# Changes to a minibinder against metalloproteinase inhibitor 4

Target, metalloproteinase inhibitor 4 (TIMP-4): MPWSPLAALSWALVLRLLALLWPPGRGEACSCAPAHPQQHVCHSALVIRAKISSEKVVPASEDPADTQKMIRYEIKQIKMFKGFEKAKDIQYVYTPFDSSLCGVKLETNSQKQYLLTGQILSDGKVFIHLCNYIEPWEDLSLVQRESLNHHYHQNCGCQITTCYAVPCTISAPDECLWTDWLLERKLYGYQAQHYVCMKHVDGICSWYRGHLHLRKEYVDIVQP

Starting design, an 84-residue minibinder: MSEREELFKDFLILANEAAQKNSPALLDKLIDKAEELEGRELTSEEKEIFALLFFSDKEGSQKFFAALVDLYKKFKDEDDEDFF

A model of the two together, with the target as the first chain:
Amino acid sequence: MPWSPLAALSWALVLRLLALLWPPGRGEACSCAPAHPQQHVCHSALVIRAKISSEKVVPASEDPADTQKMIRYEIKQIKMFKGFEKAKDIQYVYTPFDSSLCGVKLETNSQKQYLLTGQILSDGKVFIHLCNYIEPWEDLSLVQRESLNHHYHQNCGCQITTCYAVPCTISAPDECLWTDWLLERKLYGYQAQHYVCMKHVDGICSWYRGHLHLRKEYVDIVQP
Amino acid sequence: MSEREELFKDFLILANEAAQKNSPALLDKLIDKAEELEGRELTSEEKEIFALLFFSDKEGSQKFFAALVDLYKKFKDEDDEDFF
Repeated sequence: MPWSPLAALSWALVLRLLALLWPPGRGEACSCAPAHPQQHVCHSALVIRAKISSEKVVPASEDPADTQKMIRYEIKQIKMFKGFEKAKDIQYVYTPFDSSLCGVKLETNSQKQYLLTGQILSDGKVFIHLCNYIEPWEDLSLVQRESLNHHYHQNCGCQITTCYAVPCTISAPDECLWTDWLLERKLYGYQAQHYVCMKHVDGICSWYRGHLHLRKEYVDIVQP
Repeated sequence: MSEREELFKDFLILANEAAQKNSPALLDKLIDKAEELEGRELTSEEKEIFALLFFSDKEGSQKFFAALVDLYKKFKDEDDEDFF
């Protein structure tokens, strides 16, 4: 009796059983809901460009029973894009010490600049973590740098939804579909770097491509 | 190489929006982007095919978009192999 058909069924059963025994994922306790850079700007209390001067490990609270630690980064604020009503000049930002609690490591190199997005805690501390949008300034596209001034926060009435696979459909006219993961298997791909979801006068939102190509054409036509 | 891939990503982003919103204005923009990508004007027959695909029902439009995504992924794989 040839058992090749039974062997094929046996392998399929083994693969299904292995999938069931596969651990649910290991390692890091910090996982983030994906968000387009525009969503980060809209949902954050603060959006700043800064250098990191120094760092110090500090207690998370004055309660001696609380053994949690934080890193206090001393910053030099270069520009604030959002948060003027809450704070005008930020000296310190705080992050969890443990990476398992979403702590973020920043270089204290005087040459390196960062875009920081974050929240203000009830005690007034500026708080950042790994799930905020934190990038070296030099890694931002020209479209992103320009959009930080106006376009992102002016369009917070739009909703942006991540597409993980097809089919992916909008549920409302103020929704834009974000496809970087679908196309590139990364969260901050081409659409994050070059597109803004913009609300038109009729309340409909759609993607607007930044004018990197128009910038080149504009210089050639208009003047220096 | 990089510029053509960017044009294709722009086309895919616009194609997805056109499929969601069933808008003649978005279809016109999609055709313009396709002409830029191909480096020629599309024929009337080609434009009619685009219109038919985007005015199909939602399931049909999603299948068409999925086919375009598959084409992009094959295009990207060929560029990687052409280097050597």

The site on the target combined a loop (V166 to I170), helical residues (L182, L183, E184, Y190, Q191) and strand residues (including L177, Y195, S206, W207 and R209). The binder met it mainly with helices 1 and 4. On helix 1, K9 and D10 formed salt bridges with target E184 and R209, I13 lay among aromatic rings, and E17 and Q20 hydrogen-bonded to the target backbone. Helix 4 covered target V166, L182 and L183.

All structures and effects here came from comparing computer predictions, and none was measured.

## Round 1: L7I

L7I, in helix 1, was predicted to bind more tightly than the starting design and became the current lead. Neither leucine nor isoleucine kept a consistent contact with the target, so the contacts did not explain the gain.

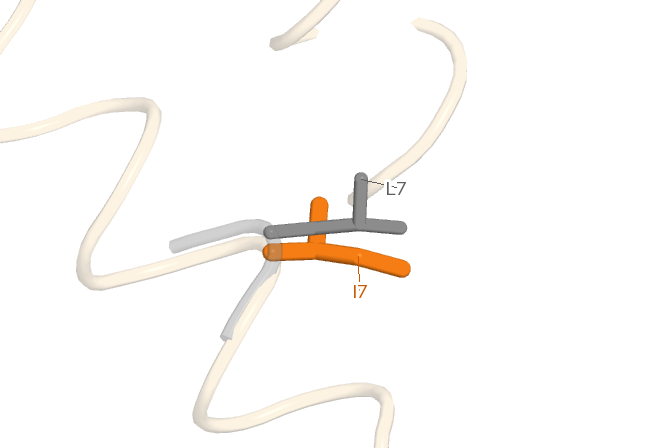
Binder change L7I, with the old side chain gray and the new one orange; target residues, blue in close-ups, are too distant to appear. Dashes in these pictures mark polar contacts in a single prediction; only those that persist from model to model count as bonds in the text.

## Round 2: I13V

I13V was computed to be unfavorable, and the current lead kept I13. In the middle of helix 1, valine still rested against target Q191, Y195 and W207, as isoleucine had. Being one carbon smaller, it probably filled this largely aromatic patch less completely.

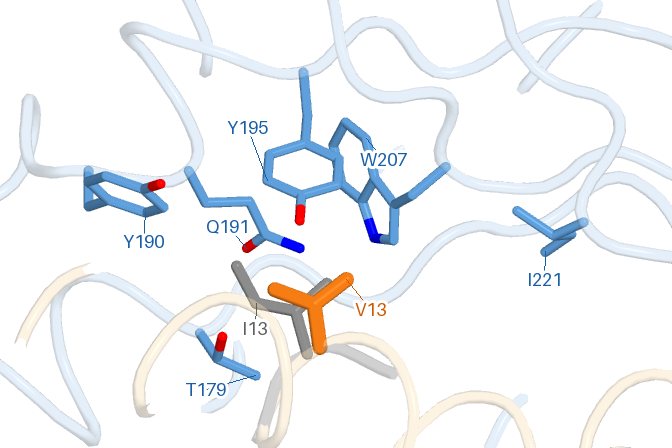
Binder change I13V among target Y190, Q191, Y195 and W207.

## Round 3: N16L/E36L/K76R

N16L/E36L/K76R gave a predicted gain, and all three changes were carried forward. On helix 1, N16 had only grazed target C168, L177 and T179, whereas leucine settled against L177, a better chemical match for a nonpolar neighbor. On helix 4, arginine replaced the marginal contacts of K76 with a hydrogen bond to the backbone of target L183. Position 36, in helix 2, stayed out of the interface. Either new contact could have helped, but their effects were not separated.

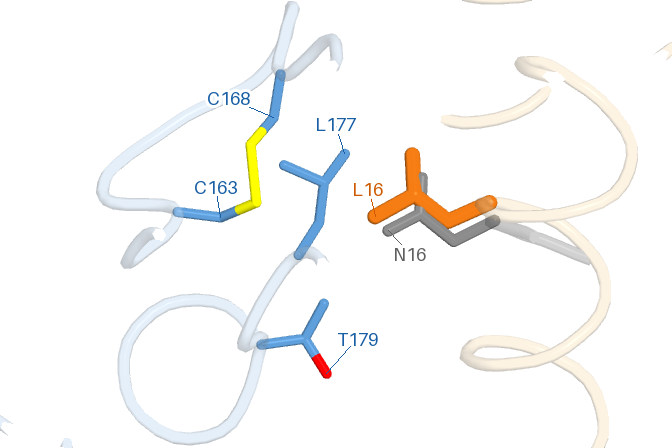
Binder change N16L beside target C163, C168, L177 and T179.

## Round 4: E17D/L26K/K29E

E17D/L26K/K29E left predicted binding about the same and was not adopted. The shorter aspartate preserved both the charge of E17 and its contacts with target S206 and W207, including the backbone hydrogen bond. On helix 2, K26 added a bond to the backbone of target W207, while E29 gave up lysine's contact with target Q223. Among other shifts, binder Q20 lost its bond to target C168, so gains and losses may have cancelled.

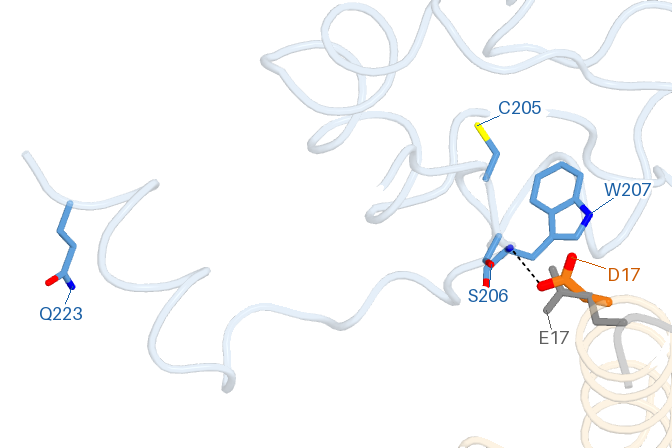
Binder change E17D near target C205, S206, W207 and Q223.

## Round 5: L14I

L14I was predicted to be tolerated, without an advantage, and the current lead stood. Isoleucine turned a glancing contact between helix 1 and target P224 into packing. That proline ends the target chain, where added contact may be worth little.

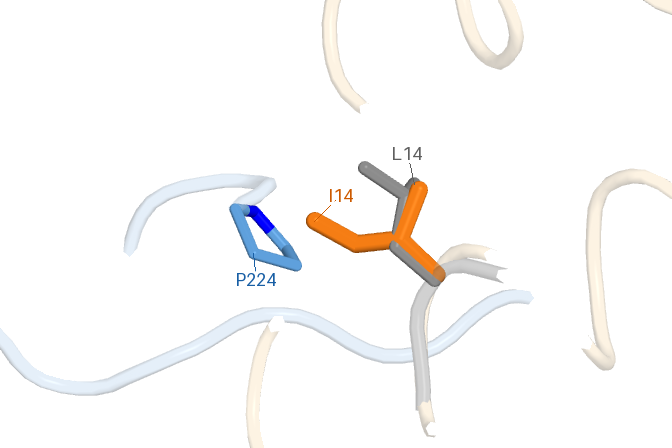
Binder change L14I next to target P224.

## Round 6: M1W/Q20K/A66D

M1W/Q20K/A66D brought a large predicted loss and was discarded. The variant could not be placed reliably on the target, leaving its contacts unknown. In the current lead, M1 touched target Y190, Q20 bonded to the backbone of target C168 and I170, and A66 lay against target V166. Lysine lacks an amide's ability to both donate and accept hydrogen bonds, and aspartate suits a valine neighbor poorly, but no single change could be blamed.

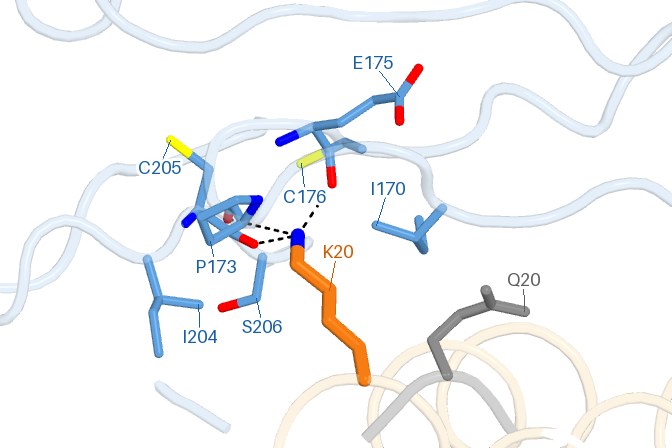
Binder change Q20K with target I170, E175, C176 and C205.

## Round 7: A66V

With A66V, the binder was predicted to bind more weakly, so alanine stayed. Both side chains reached from helix 4 to target V166, and valine found no additional partner. The space there may be too tight for a branched residue, and valine also favors helices less than alanine does.

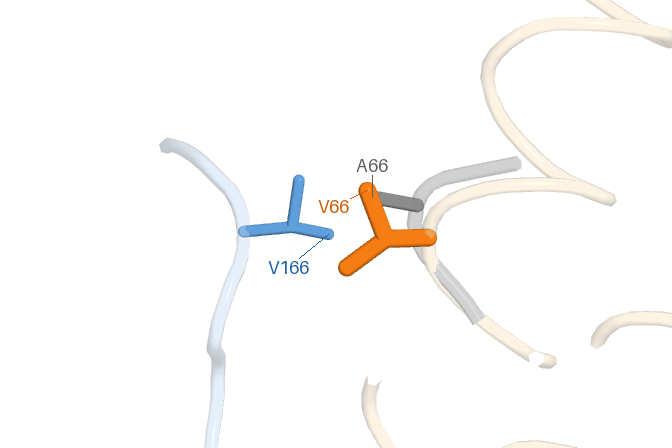
Binder change A66V facing target V166.

## Round 8: D10E/L12Y/L16F

D10E/L12Y/L16F, all in helix 1, was expected to reduce affinity and was set aside. E10 retained the salt bridge to target R209 and the hydrogen bond to Y190, but lost aspartate's bond to Y195. Y12 lay on target L183, as leucine had. F16 spread beyond target L177 to C163, C168, T179 and L182, while binder I13 lost target Y190 and binder F65 lost target V166. The larger side chains may together have displaced their neighbors.

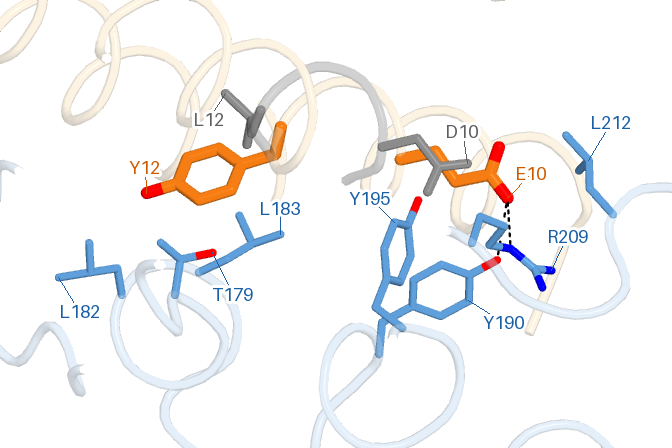
Binder changes D10E and L12Y with target L183, Y190, Y195 and R209.

## Round 9: E17K

E17K was predicted to be severely damaging and was dropped. Glutamate had lain against target S206 and W207 and hydrogen-bonded to the W207 backbone; with lysine, no dependable binding arrangement emerged. A carboxylate can accept a hydrogen bond from a backbone NH and lysine cannot, a plausible reason that also fitted the tolerance of aspartate in round 4.

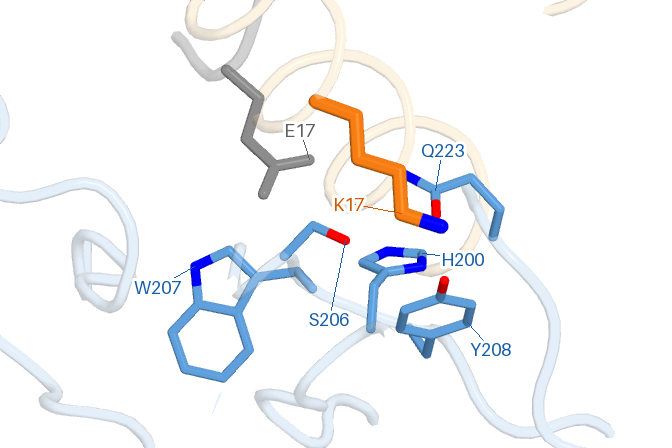
Binder change E17K, overlaid on the current lead's pose, near target S206, W207 and Y208.

## Round 10: M1F/E6A/A66Y

M1F/E6A/A66Y was computed to be unfavorable and was not kept. At the binder's N-terminus, F1 lost methionine's contact with target Y190, although A6 still touched that ring. Y66 reached target P167 as well as V166, but nearby binder Q62 lost its contacts with target P167, C168 and T169. Crowding at position 66 would agree with round 7, though the other changes may have contributed.

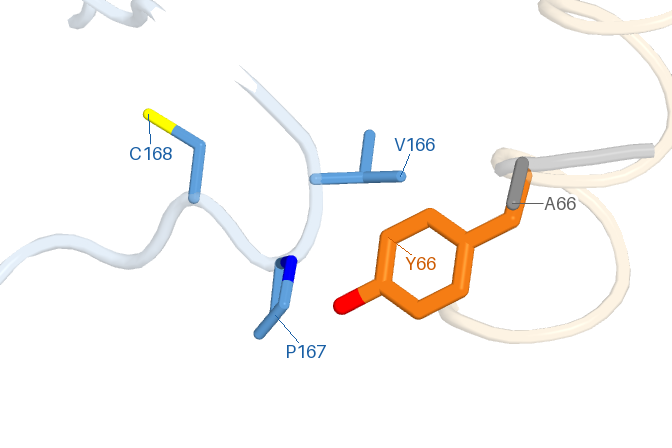
Binder change A66Y beside target V166, P167 and C168.

## Round 11: Q20N/L68A/E81P

Q20N/L68A/E81P was expected to enhance affinity and became the current lead. The shorter N20 kept the hydrogen bonds to the backbone of target C168 and I170 but no longer touched L177. Binder L16 gained target C168 and binder K21 gained target I170, while binder Q62 lost target T169. Helix 1 may have fitted the target loop more closely. Positions 68 (helix 4) and 81 (a loop) had no lasting target contact, but indirect effects could not be excluded.

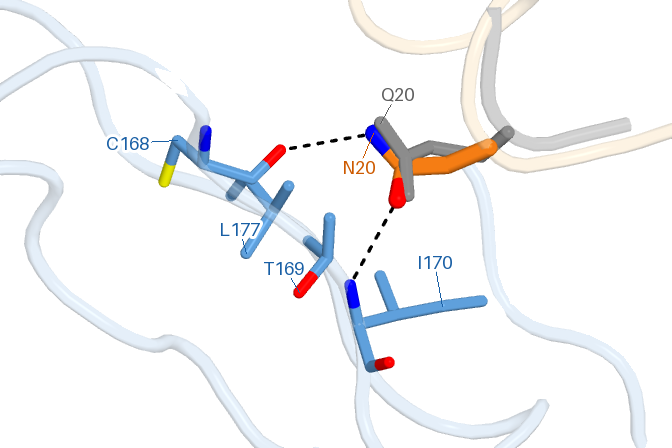
Binder change Q20N with target C168, T169, I170 and L177.

## Round 12: E6I/E17F/Q62F

The E6I/E17F/Q62F variant was predicted to bind far more weakly and was rejected. Each change traded a polar interaction for packing. I6 reached target L212 but lost the salt bridge to R209. F17 added target I170 and C176 but lost the W207 backbone bond, and F62 added target T169 but lost the C168 backbone bond. Binder I13 also left target W207, and binder K33 approached the like-charged target R209. Extra nonpolar contact apparently could not offset these combined costs.

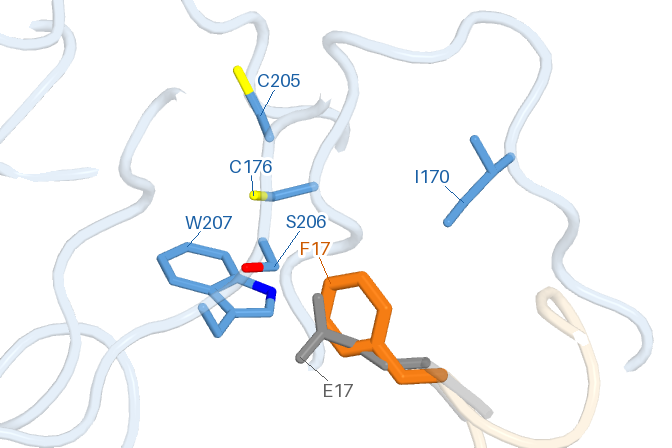
Binder change E17F among target I170, C176, S206 and W207.

## Round 13: L26K

L26K alone was computed to be about neutral, so L26 remained. Leucine had made no persistent contact, whereas lysine extended from helix 2 to bond with the backbone of target W207. Binder K21 also gained a bond to the backbone of target E175. Such bonds may only have repaid the cost of taking polar groups out of water.

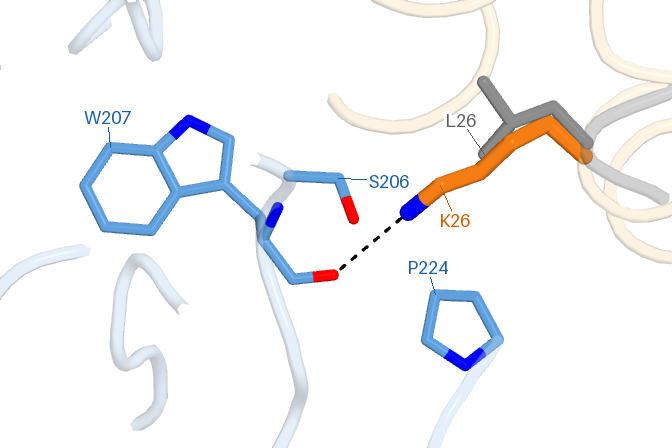
Binder change L26K near target S206, W207 and P224.

## Round 14: E6L/L16I/F65W

E6L/L16I/F65W produced a large predicted loss, leaving the current lead unchanged. L6 stayed on target Y190 but could not pair with R209. I16 only brushed target L177 and T179, where leucine had rested on C168 and L177. On helix 4, W65 kept target V166 and L182 and added C168. The missing salt bridge and looser fit at position 16 were plausible causes, though tryptophan's bulk could also have mattered.

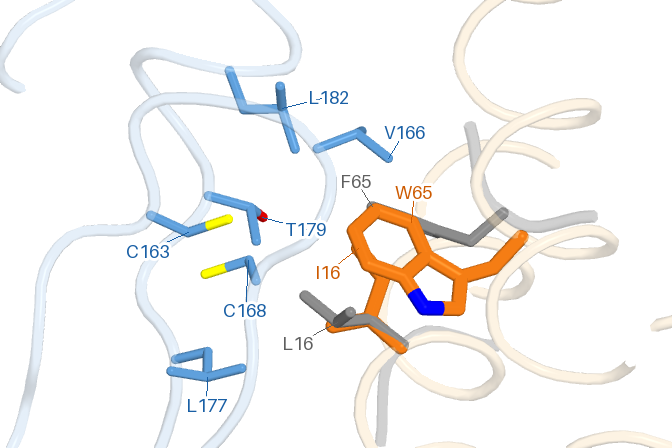
Binder changes F65W and L16I with target V166, C168, L177 and L182.

## Round 15: K9F/N20Q/L71E

K9F/N20Q/L71E was predicted to be damaging and was not carried forward. F9 contacted target L183, Y190, Q191 and Y195 but gave up the salt bridge to E184. Nearby, binder D10 lost its hold on target Y190, and binder E6 exchanged its bridge to target R209 for a hydrogen bond to Y190. Q20 made the same contacts as asparagine, and position 71 remained off the interface. Disruption of the polar network around position 9 seemed a likely contributor.

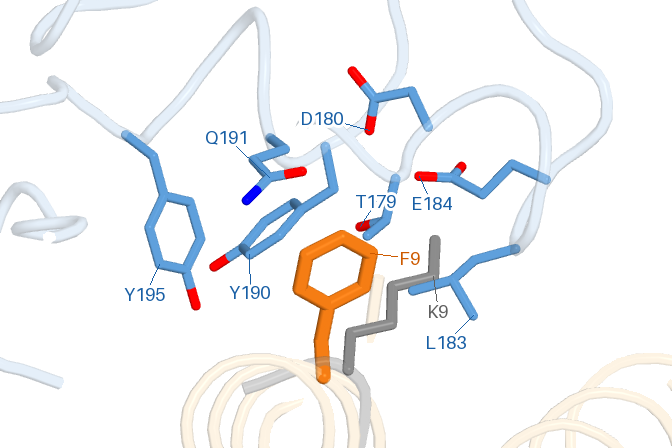
Binder change K9F among target L183, E184, Y190, Q191 and Y195.

## Round 16: K9P/L12M/L26F

K9P/L12M/L26F was expected to reduce affinity and was not adopted. P9 still touched target Y190 but lost the salt bridge to E184, and proline may also have distorted helix 1. M12 kept leucine's contact with target L183, while F26 merely skimmed target S206 and Q223. As in round 15, a predicted loss accompanied removal of the K9 charge, without isolating it.

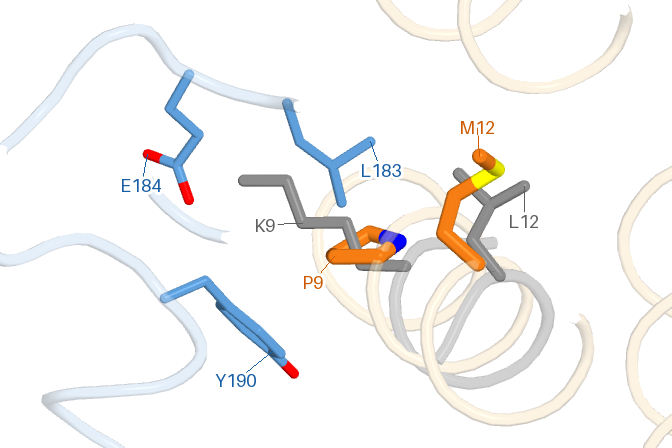
Binder changes K9P and L12M beside target L183, E184 and Y190.

## The final design

The best design came from round 11 and carried L7I/N16L/Q20N/E36L/L68A/K76R/E81P. It was predicted to bind far more tightly than the start, and its interface was modelled with confidence. Of the changed residues, only L16 and N20 held steady target contacts in that model; the R76 hydrogen bond from round 3 did not persist.

Final sequence: MSEREEIFKDFLILALEAANKNSPALLDKLIDKAELLEGRELTSEEKEIFALLFFSDKEGSQKFFAAAVDLYKKFRDEDDPDFF

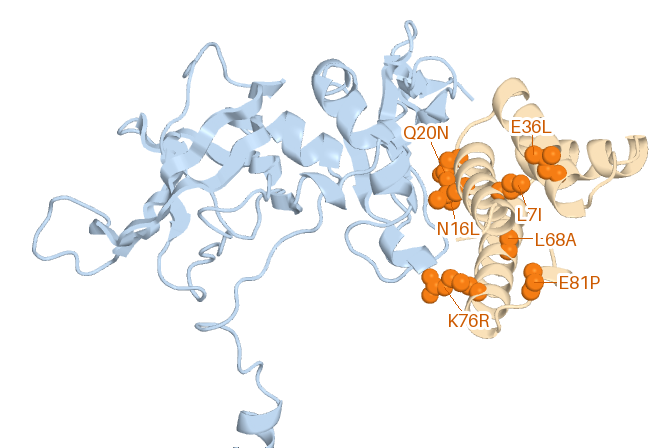
The whole final complex, with the target pale blue, the binder pale orange and side chains that differ from the start as orange spheres.

## What this target wants from a binder

The predictions favored a helix 1 with well-fitted aliphatic residues: I13 against target Y190, Y195 and W207, L16 against target C168 and L177, and L12 on target L183. Helix 4 completed the nonpolar surface, with F65 on target V166 and L182, a small A66 facing target V166, and V69 and Y72 on target L183.

Around these, the predictions favored specific polar partners. Binder position 17 suited an acidic side chain bonding to the backbone of target W207. Position 20 suited an amide, asparagine in the best design, bonding to the backbone of target C168 and I170. Binder K9 complemented target E184, while binder E6 and D10 complemented target R209.

Single changes argued against valine at binder positions 13 and 66, and strongly against lysine at 17. Combined changes argued, less directly, against removing the salt bridges, placing bulk or charge at 66, and replacing L16 with isoleucine or phenylalanine. Large aromatic residues often touched more of the target, yet the predictions favored designs that kept the existing fit and polar bonds.